Mutational analysis of a minibinder against a Thermoprotei DUF2118 protein

The target was a DUF2118 domain-containing protein from Thermoprotei. Its binding site consisted of strands and adjoining loops bearing aromatic, aliphatic and charged side chains.

Target sequence: MVLRMSETNPYNYPQIYVEEDKDKIDPGSKVIFEKNDRTFCLVKYDREEVFKGNVVKRLFASKPYETAYEEIVDLEKAEITKSFIVYAPKRKTYILVEKGSNVQLLDIVGLKIFLAIEEGDRVKEGDIIGYQVTGKFEVRNIISNGEGVVAYIGTVFEEIQHYIVVLVGEENVREINVTEC

Starting minibinder, 64 residues: FNFTLPDDASEEDKKIAEEILSILFGLQKENGKNRKVTREKFEEAIKGMELSPTLEKAVDNLFQ

Predicted structure:
Amino acid sequence: MVLRMSETNPYNYPQIYVEEDKDKIDPGSKVIFEKNDRTFCLVKYDREEVFKGNVVKRLFASKPYETAYEEIVDLEKAEITKSFIVYAPKRKTYILVEKGSNVQLLDIVGLKIFLAIEEGDRVKEGDIIGYQVTGKFEVRNIISNGEGVVAYIGTVFEEIQHYIVVLVGEENVREINVTEC
Amino acid sequence: FNFTLPDDASEEDKKIAEEILSILFGLQKENGKNRKVTREKFEEAIKGMELSPTLEKAVDNLFQ
């Protein structure tokens, strides 16, 4: 009996695809490729099939979601270093963020953190974005000091909880249509 | 939300308090930022838990 079939629906979870060279993508992995006409296709990567009959502008390789910040963010400069696409399960939409985009980074660190935001959520400065529980079990609000749409929530694996949140300005939010090809 | 435990709370009470707060924040996330979780909805979510007197007091103060 397979008790986990409903738990394996990939569209219930966030996904990230990071721009990558065609030679560095494992065959059979999930990729989104961008065509010259600005359409986006999600496929299992077969290099010959993807480039056969298509003018491929860019490839975005599937990456482990929680730690993708290591590839896409320079935390010291607060810059996006590679273009990426995030699937936001709450809205069932794909969000494209370009390399070099102006973003705000929220660095959330605490002993015990309960996030109140998800990918695709709109955040204003002053909003409650989560709750921190202290060692004395006091509940403290986590207040956003930035604004925008949540494009990605990364997890830094440490002894305490640590999240990296990427906010994109509403005027720069780029929702794209991705079709399975 | 007003929730605290005394400094000398047992380790069992601390463990259960974490579970209680996780349930509360999960319910609050479902309601969204504009609608606060009601005492009734929260009490229904935790009704199967056996709470010490210390935890009962902490929970009673949550919505004050």

All structures were models, and every effect on binding described here was computed rather than measured. In the starting model, the binder's N-terminal loop lay against target Phe137 and Glu138, and its first helix ran from Phe137 across Val133, Val139, Phe114 and Tyr131. Binder Lys29 and Lys33 formed salt bridges with target Glu118 and Asp127, respectively. Each candidate was made from, and compared with, the best design so far, called the working design.

The first candidate, F3H, gave a predicted loss. Phe3, in the binder's N-terminal loop, had rested against target Phe137, whereas the histidine variant could not be placed reliably on the target. Histidine keeps a flat ring but is smaller and more polar, which probably made it a poorer partner for a phenyl group. The starting design was retained.

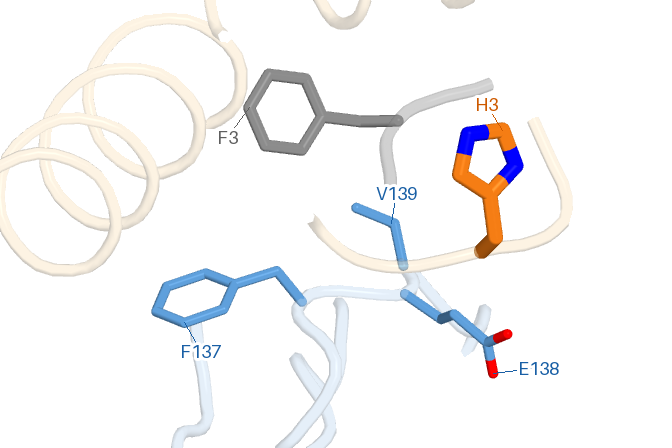
F3H overlaid on the earlier design's pose, with the old side chain in gray, the new one in orange, and target Phe137, Glu138 and Val139 in blue. The close-ups each come from a single predicted structure, whose polar contacts are dashed; the discussion ignores those that don't recur across predictions.

With T4S/L27I, the modelled interface improved. Thr4 in the binder's loop had packed against target Glu138, while the smaller serine only grazed Lys136, Phe137 and Glu138. Position 27, in the first helix, had no persistent contact with the target as either leucine or isoleucine. These contacts did not explain the gain, and neither mutation was tested alone. Both were carried into the working design.

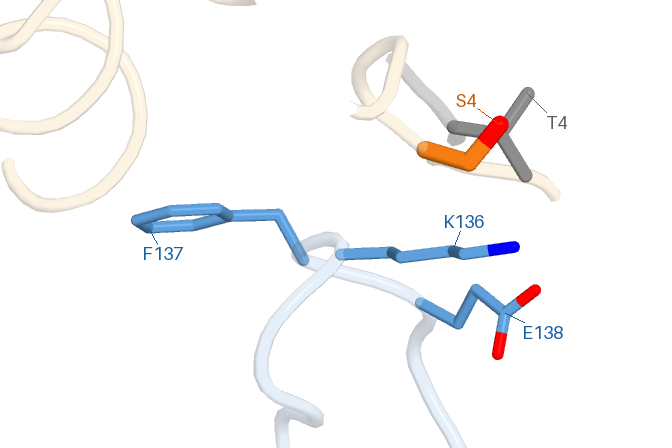
T4S beside target Lys136, Phe137 and Glu138.

E56Q left the ranking essentially unchanged. The position lay in the binder's third helix, where neither glutamate nor glutamine engaged the target steadily, so removing the charge presumably mattered little to the interface. The mutation was not kept.

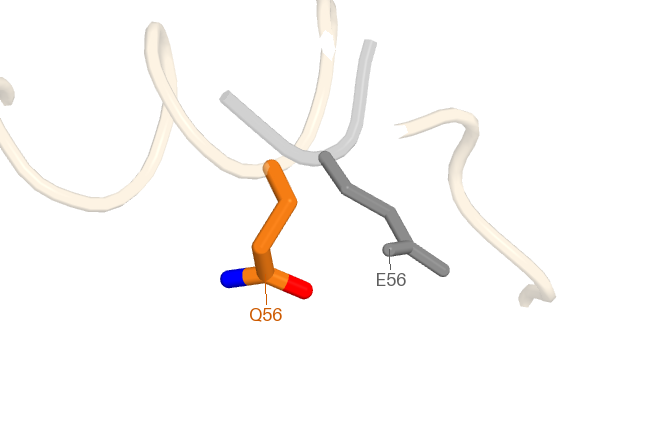
E56Q, with no target residue near enough to be drawn.

F25I produced a large predicted loss. From the first helix, binder Phe25 had contacted a hydrophobic patch formed by target Phe114, Tyr131, Val133 and Val139. With isoleucine, no dependable binding arrangement emerged. Hydrophobicity alone appeared insufficient, perhaps because a short, branched side chain could not span the patch as the ring did.

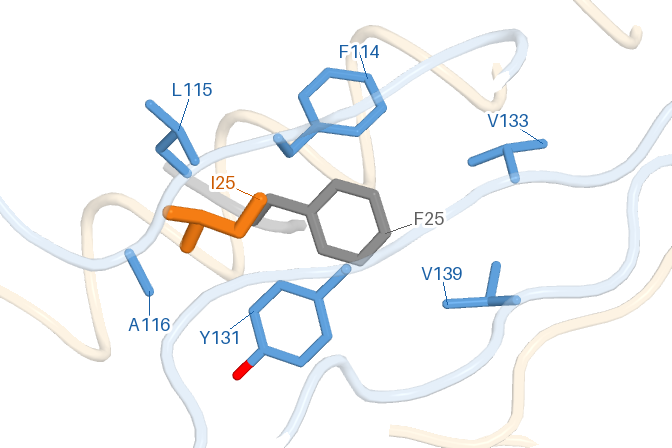
F25I among target Phe114, Tyr131, Val133 and Val139.

The F1W/F25I candidate ranked far lower than the working design. Binder Phe1 had touched target Tyr131, at the edge of the patch covered by Phe25, and the double mutant's position on the target was uncertain. Because F25I alone had caused a large predicted loss, the result showed only that a bigger ring at position 1 did not rescue it.

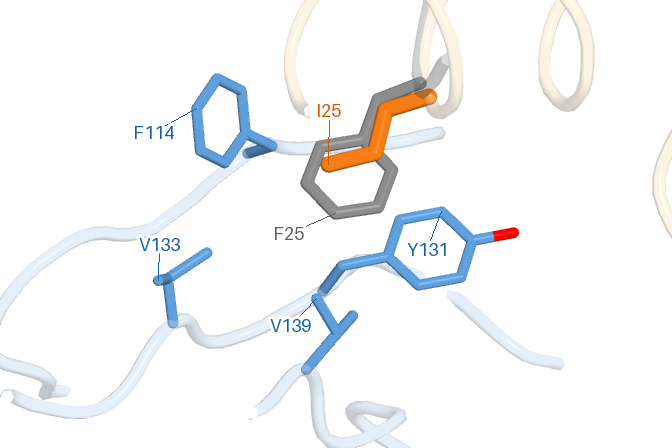
The F25I mutation of F1W/F25I, with target Phe114, Tyr131, Val133 and Val139.

L5R caused the modelled interface to deteriorate sharply. Leu5 had tied the binder's loop to the target through a backbone-to-backbone hydrogen bond with Lys136 and through packing against Phe137. The arginine variant had no well-defined bound position. Arginine could in principle make the same backbone bond, so the likelier problem was its long, positively charged side chain beside a phenyl ring and a lysine.

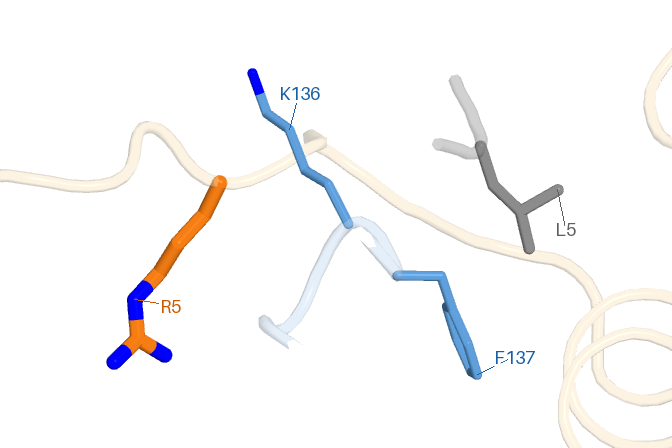
L5R superimposed on the earlier design's pose, next to target Lys136 and Phe137.

For D7N/A17E, the predicted loss was large. Asp7 in the binder's loop had formed a salt bridge with target Lys136, and Ala17 in the first helix had sat against target Phe137. The mutant complex could not be modelled with confidence. Neutralizing the aspartate may have cost the ion pair, and glutamate may have crowded the ring with a charged group, but the two effects were not separated.

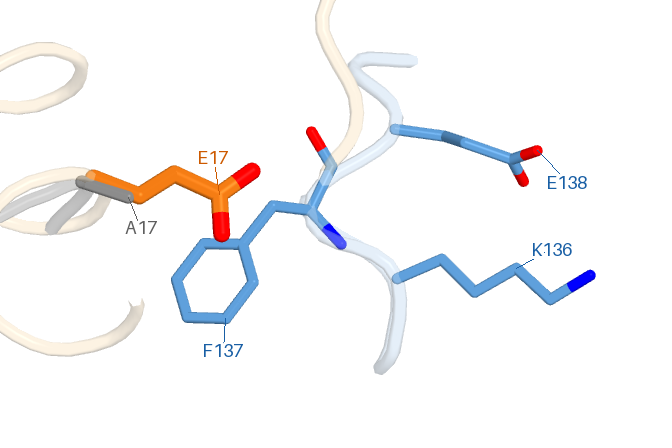
A17E laid onto the earlier design's pose, near target Lys136, Phe137 and Glu138.

E18L/F25W ranked far lower. In the working design, binder Glu18 had paired with target Lys112 and touched Phe137, while Phe25 covered the hydrophobic patch. The candidate lacked a reliable placement. Leucine cannot form a salt bridge, and tryptophan, although aromatic, may have been too bulky for the space that phenylalanine filled. Either mutation, or both, could have been responsible.

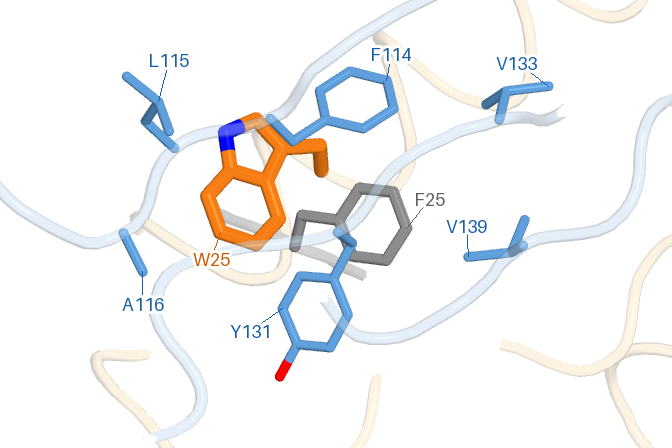
F25W facing target Phe114, Tyr131, Val133 and Val139.

With L21V, the modelled interface deteriorated severely. Binder Leu21, one helical turn from Phe25, had reached target Val133 and Val139, but the valine variant did not settle convincingly on the site. Valine is shorter and branches close to the backbone, so it probably lost that reach, and it is also less favorable in a helix.

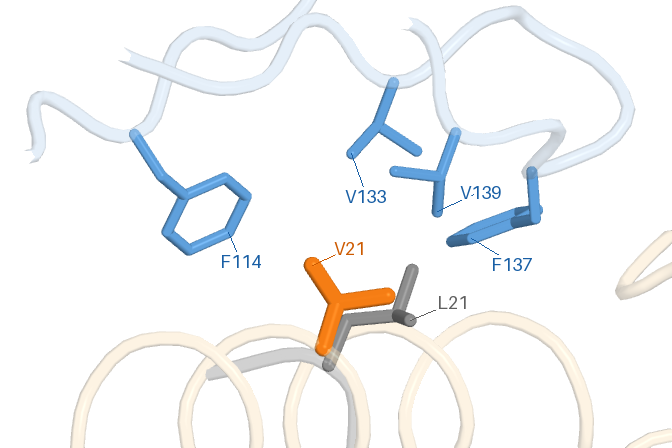
L21V overlaid on the earlier design's pose, with target Phe114, Val133, Phe137 and Val139.

L21I/K29I led to a large predicted loss. Besides altering the leucine that met the target valines, it removed binder Lys29, which had lain against target Ala116 and Glu118 and formed a salt bridge with the latter. No trustworthy bound model resulted. Isoleucine branches like valine, so the outcome was consistent with a preference for leucine's shape at position 21, although the lost charge pair could equally have explained it.

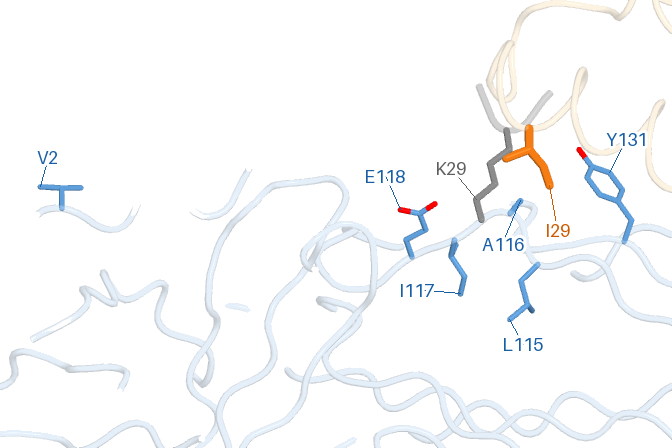
K29I near target Ala116, Ile117, Glu118 and Tyr131.

The F3K/D7Y candidate ranked far below the working design. Its mutations replaced both the binder ring that met target Phe137 and the carboxylate that paired with target Lys136, and its binding geometry was unresolved. Lysine seemed a poor substitute for the ring, as histidine had been, and tyrosine offered no negative charge. Their separate shares in the loss were unknown.

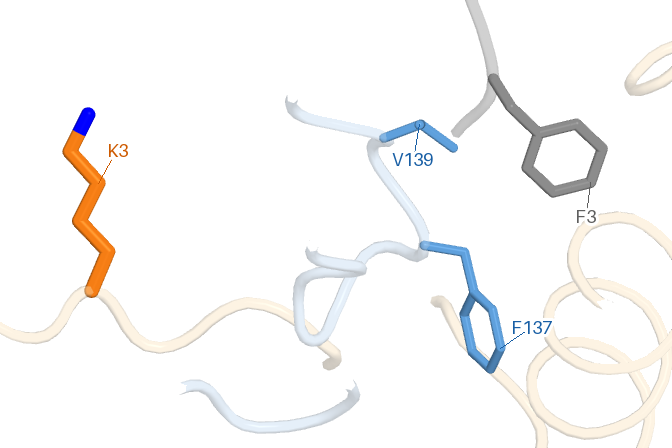
F3K superimposed on the earlier design's pose, beside target Phe137 and Val139.

I20L yielded a predicted gain. Neither residue at this position in the binder's first helix made sustained contact with the target, so the contacts offered no explanation. Leucine generally favors helices more than isoleucine does and may have steadied the segment carrying Ala17 and Leu21. The mutation joined T4S/L27I in the working design.

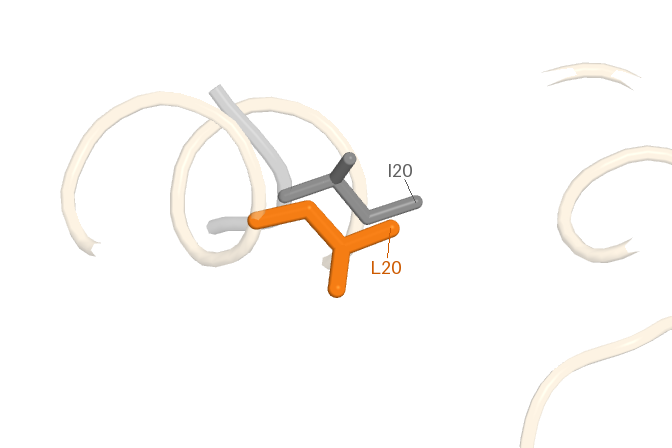
I20L, with no target residue within drawing range.

L5R/E18D brought a steep predicted loss. Binder Leu5 had still contacted target Lys136 and Phe137, and binder Glu18 had leaned on target Lys112 in a salt bridge. The candidate could not be positioned with any certainty. Aspartate keeps the charge with less reach, but L5R had already caused a large loss alone, so little could be inferred about E18D.

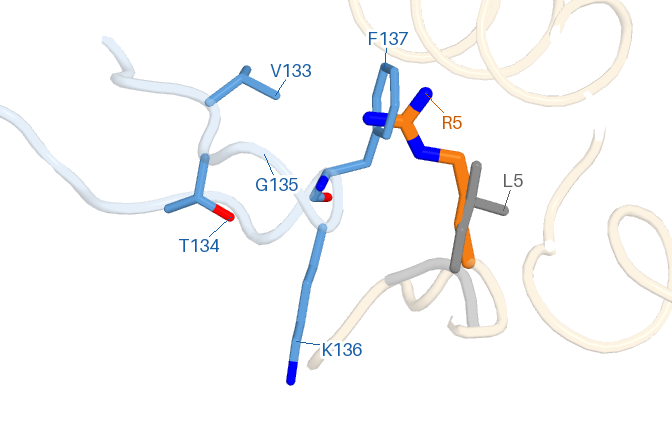
The L5R mutation of L5R/E18D, laid onto the earlier design's pose near target Val133, Lys136 and Phe137.

F3T ranked far lower. The contact between binder Phe3 and target Phe137 gave way to a model with no reliable bound orientation. Threonine is small and polar and lacks a broad face for packing. Together with the histidine and lysine candidates, this suggested that position 3 needed a large nonpolar side chain.

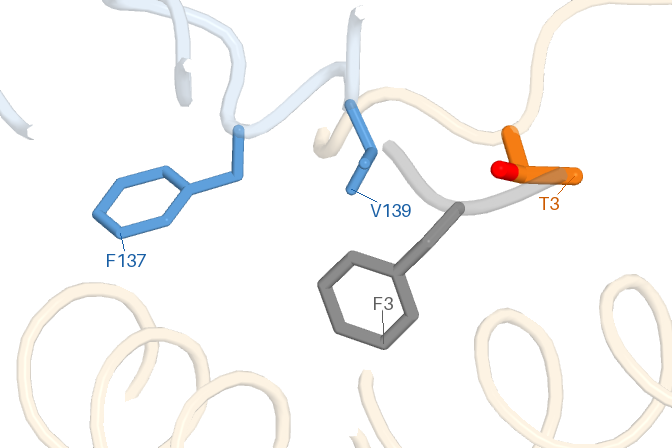
F3T overlaid on the earlier design's pose, with target Phe137 and Val139.

On introduction of S22W, the modelled interface improved. Ser22, in the binder's first helix, had touched only target Phe114, whereas tryptophan also reached Lys112, Ile113 and Val133. Binder Lys29 gained a contact with target Phe114 as well. The broad indole ring probably covered nonpolar surface that serine had left exposed, and the mutation was kept.

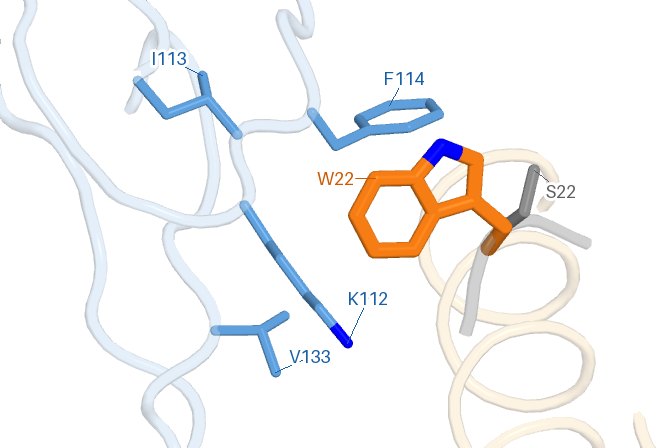
S22W against target Lys112, Ile113, Phe114 and Val133.

The best design overall carried T4S/I20L/S22W/L27I. It ranked far higher than the starting design, and its interface was predicted with confidence.

Final sequence: FNFSLPDDASEEDKKIAEELLWILFGIQKENGKNRKVTREKFEEAIKGMELSPTLEKAVDNLFQ

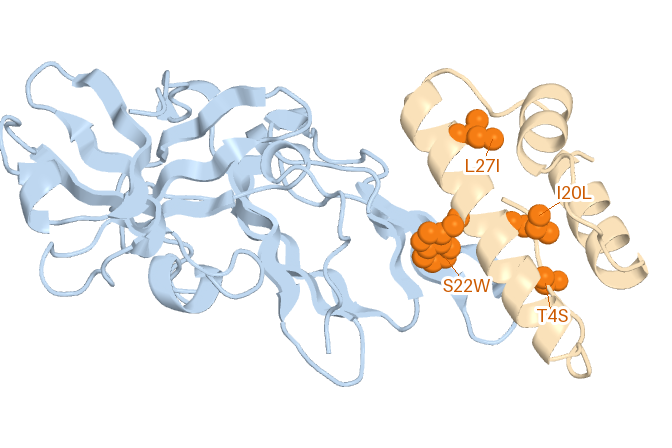
The final complex, with the target in pale blue, the binder in pale orange, and side chains that differ from the start as orange spheres.

Taken together, the predictions favored a binder that covered the target's hydrophobic strands with closely fitting nonpolar side chains. Around target Phe137, this meant a phenyl ring at binder position 3, leucine at 5 and probably a small residue at 17. Along the first helix, it meant leucine at 21 against target Val133 and Val139, tryptophan at 22 over target Lys112 to Phe114, and phenylalanine at 25 across the patch that included target Tyr131. Leucine was also preferred at binder position 20, away from direct contact, while Ser4 and Ile27 were supported only as a pair.

Salt bridges bordered this core, joining binder Asp7, Glu18, Lys29 and Lys33 to target Lys136, Lys112, Glu118 and Asp127, respectively. Keeping these charges was consistent with the predictions, although none was tested in isolation. The changes most clearly disfavored were polar or charged replacements at binder positions 3 and 5, and side chains that branch near the backbone at positions 21 and 25.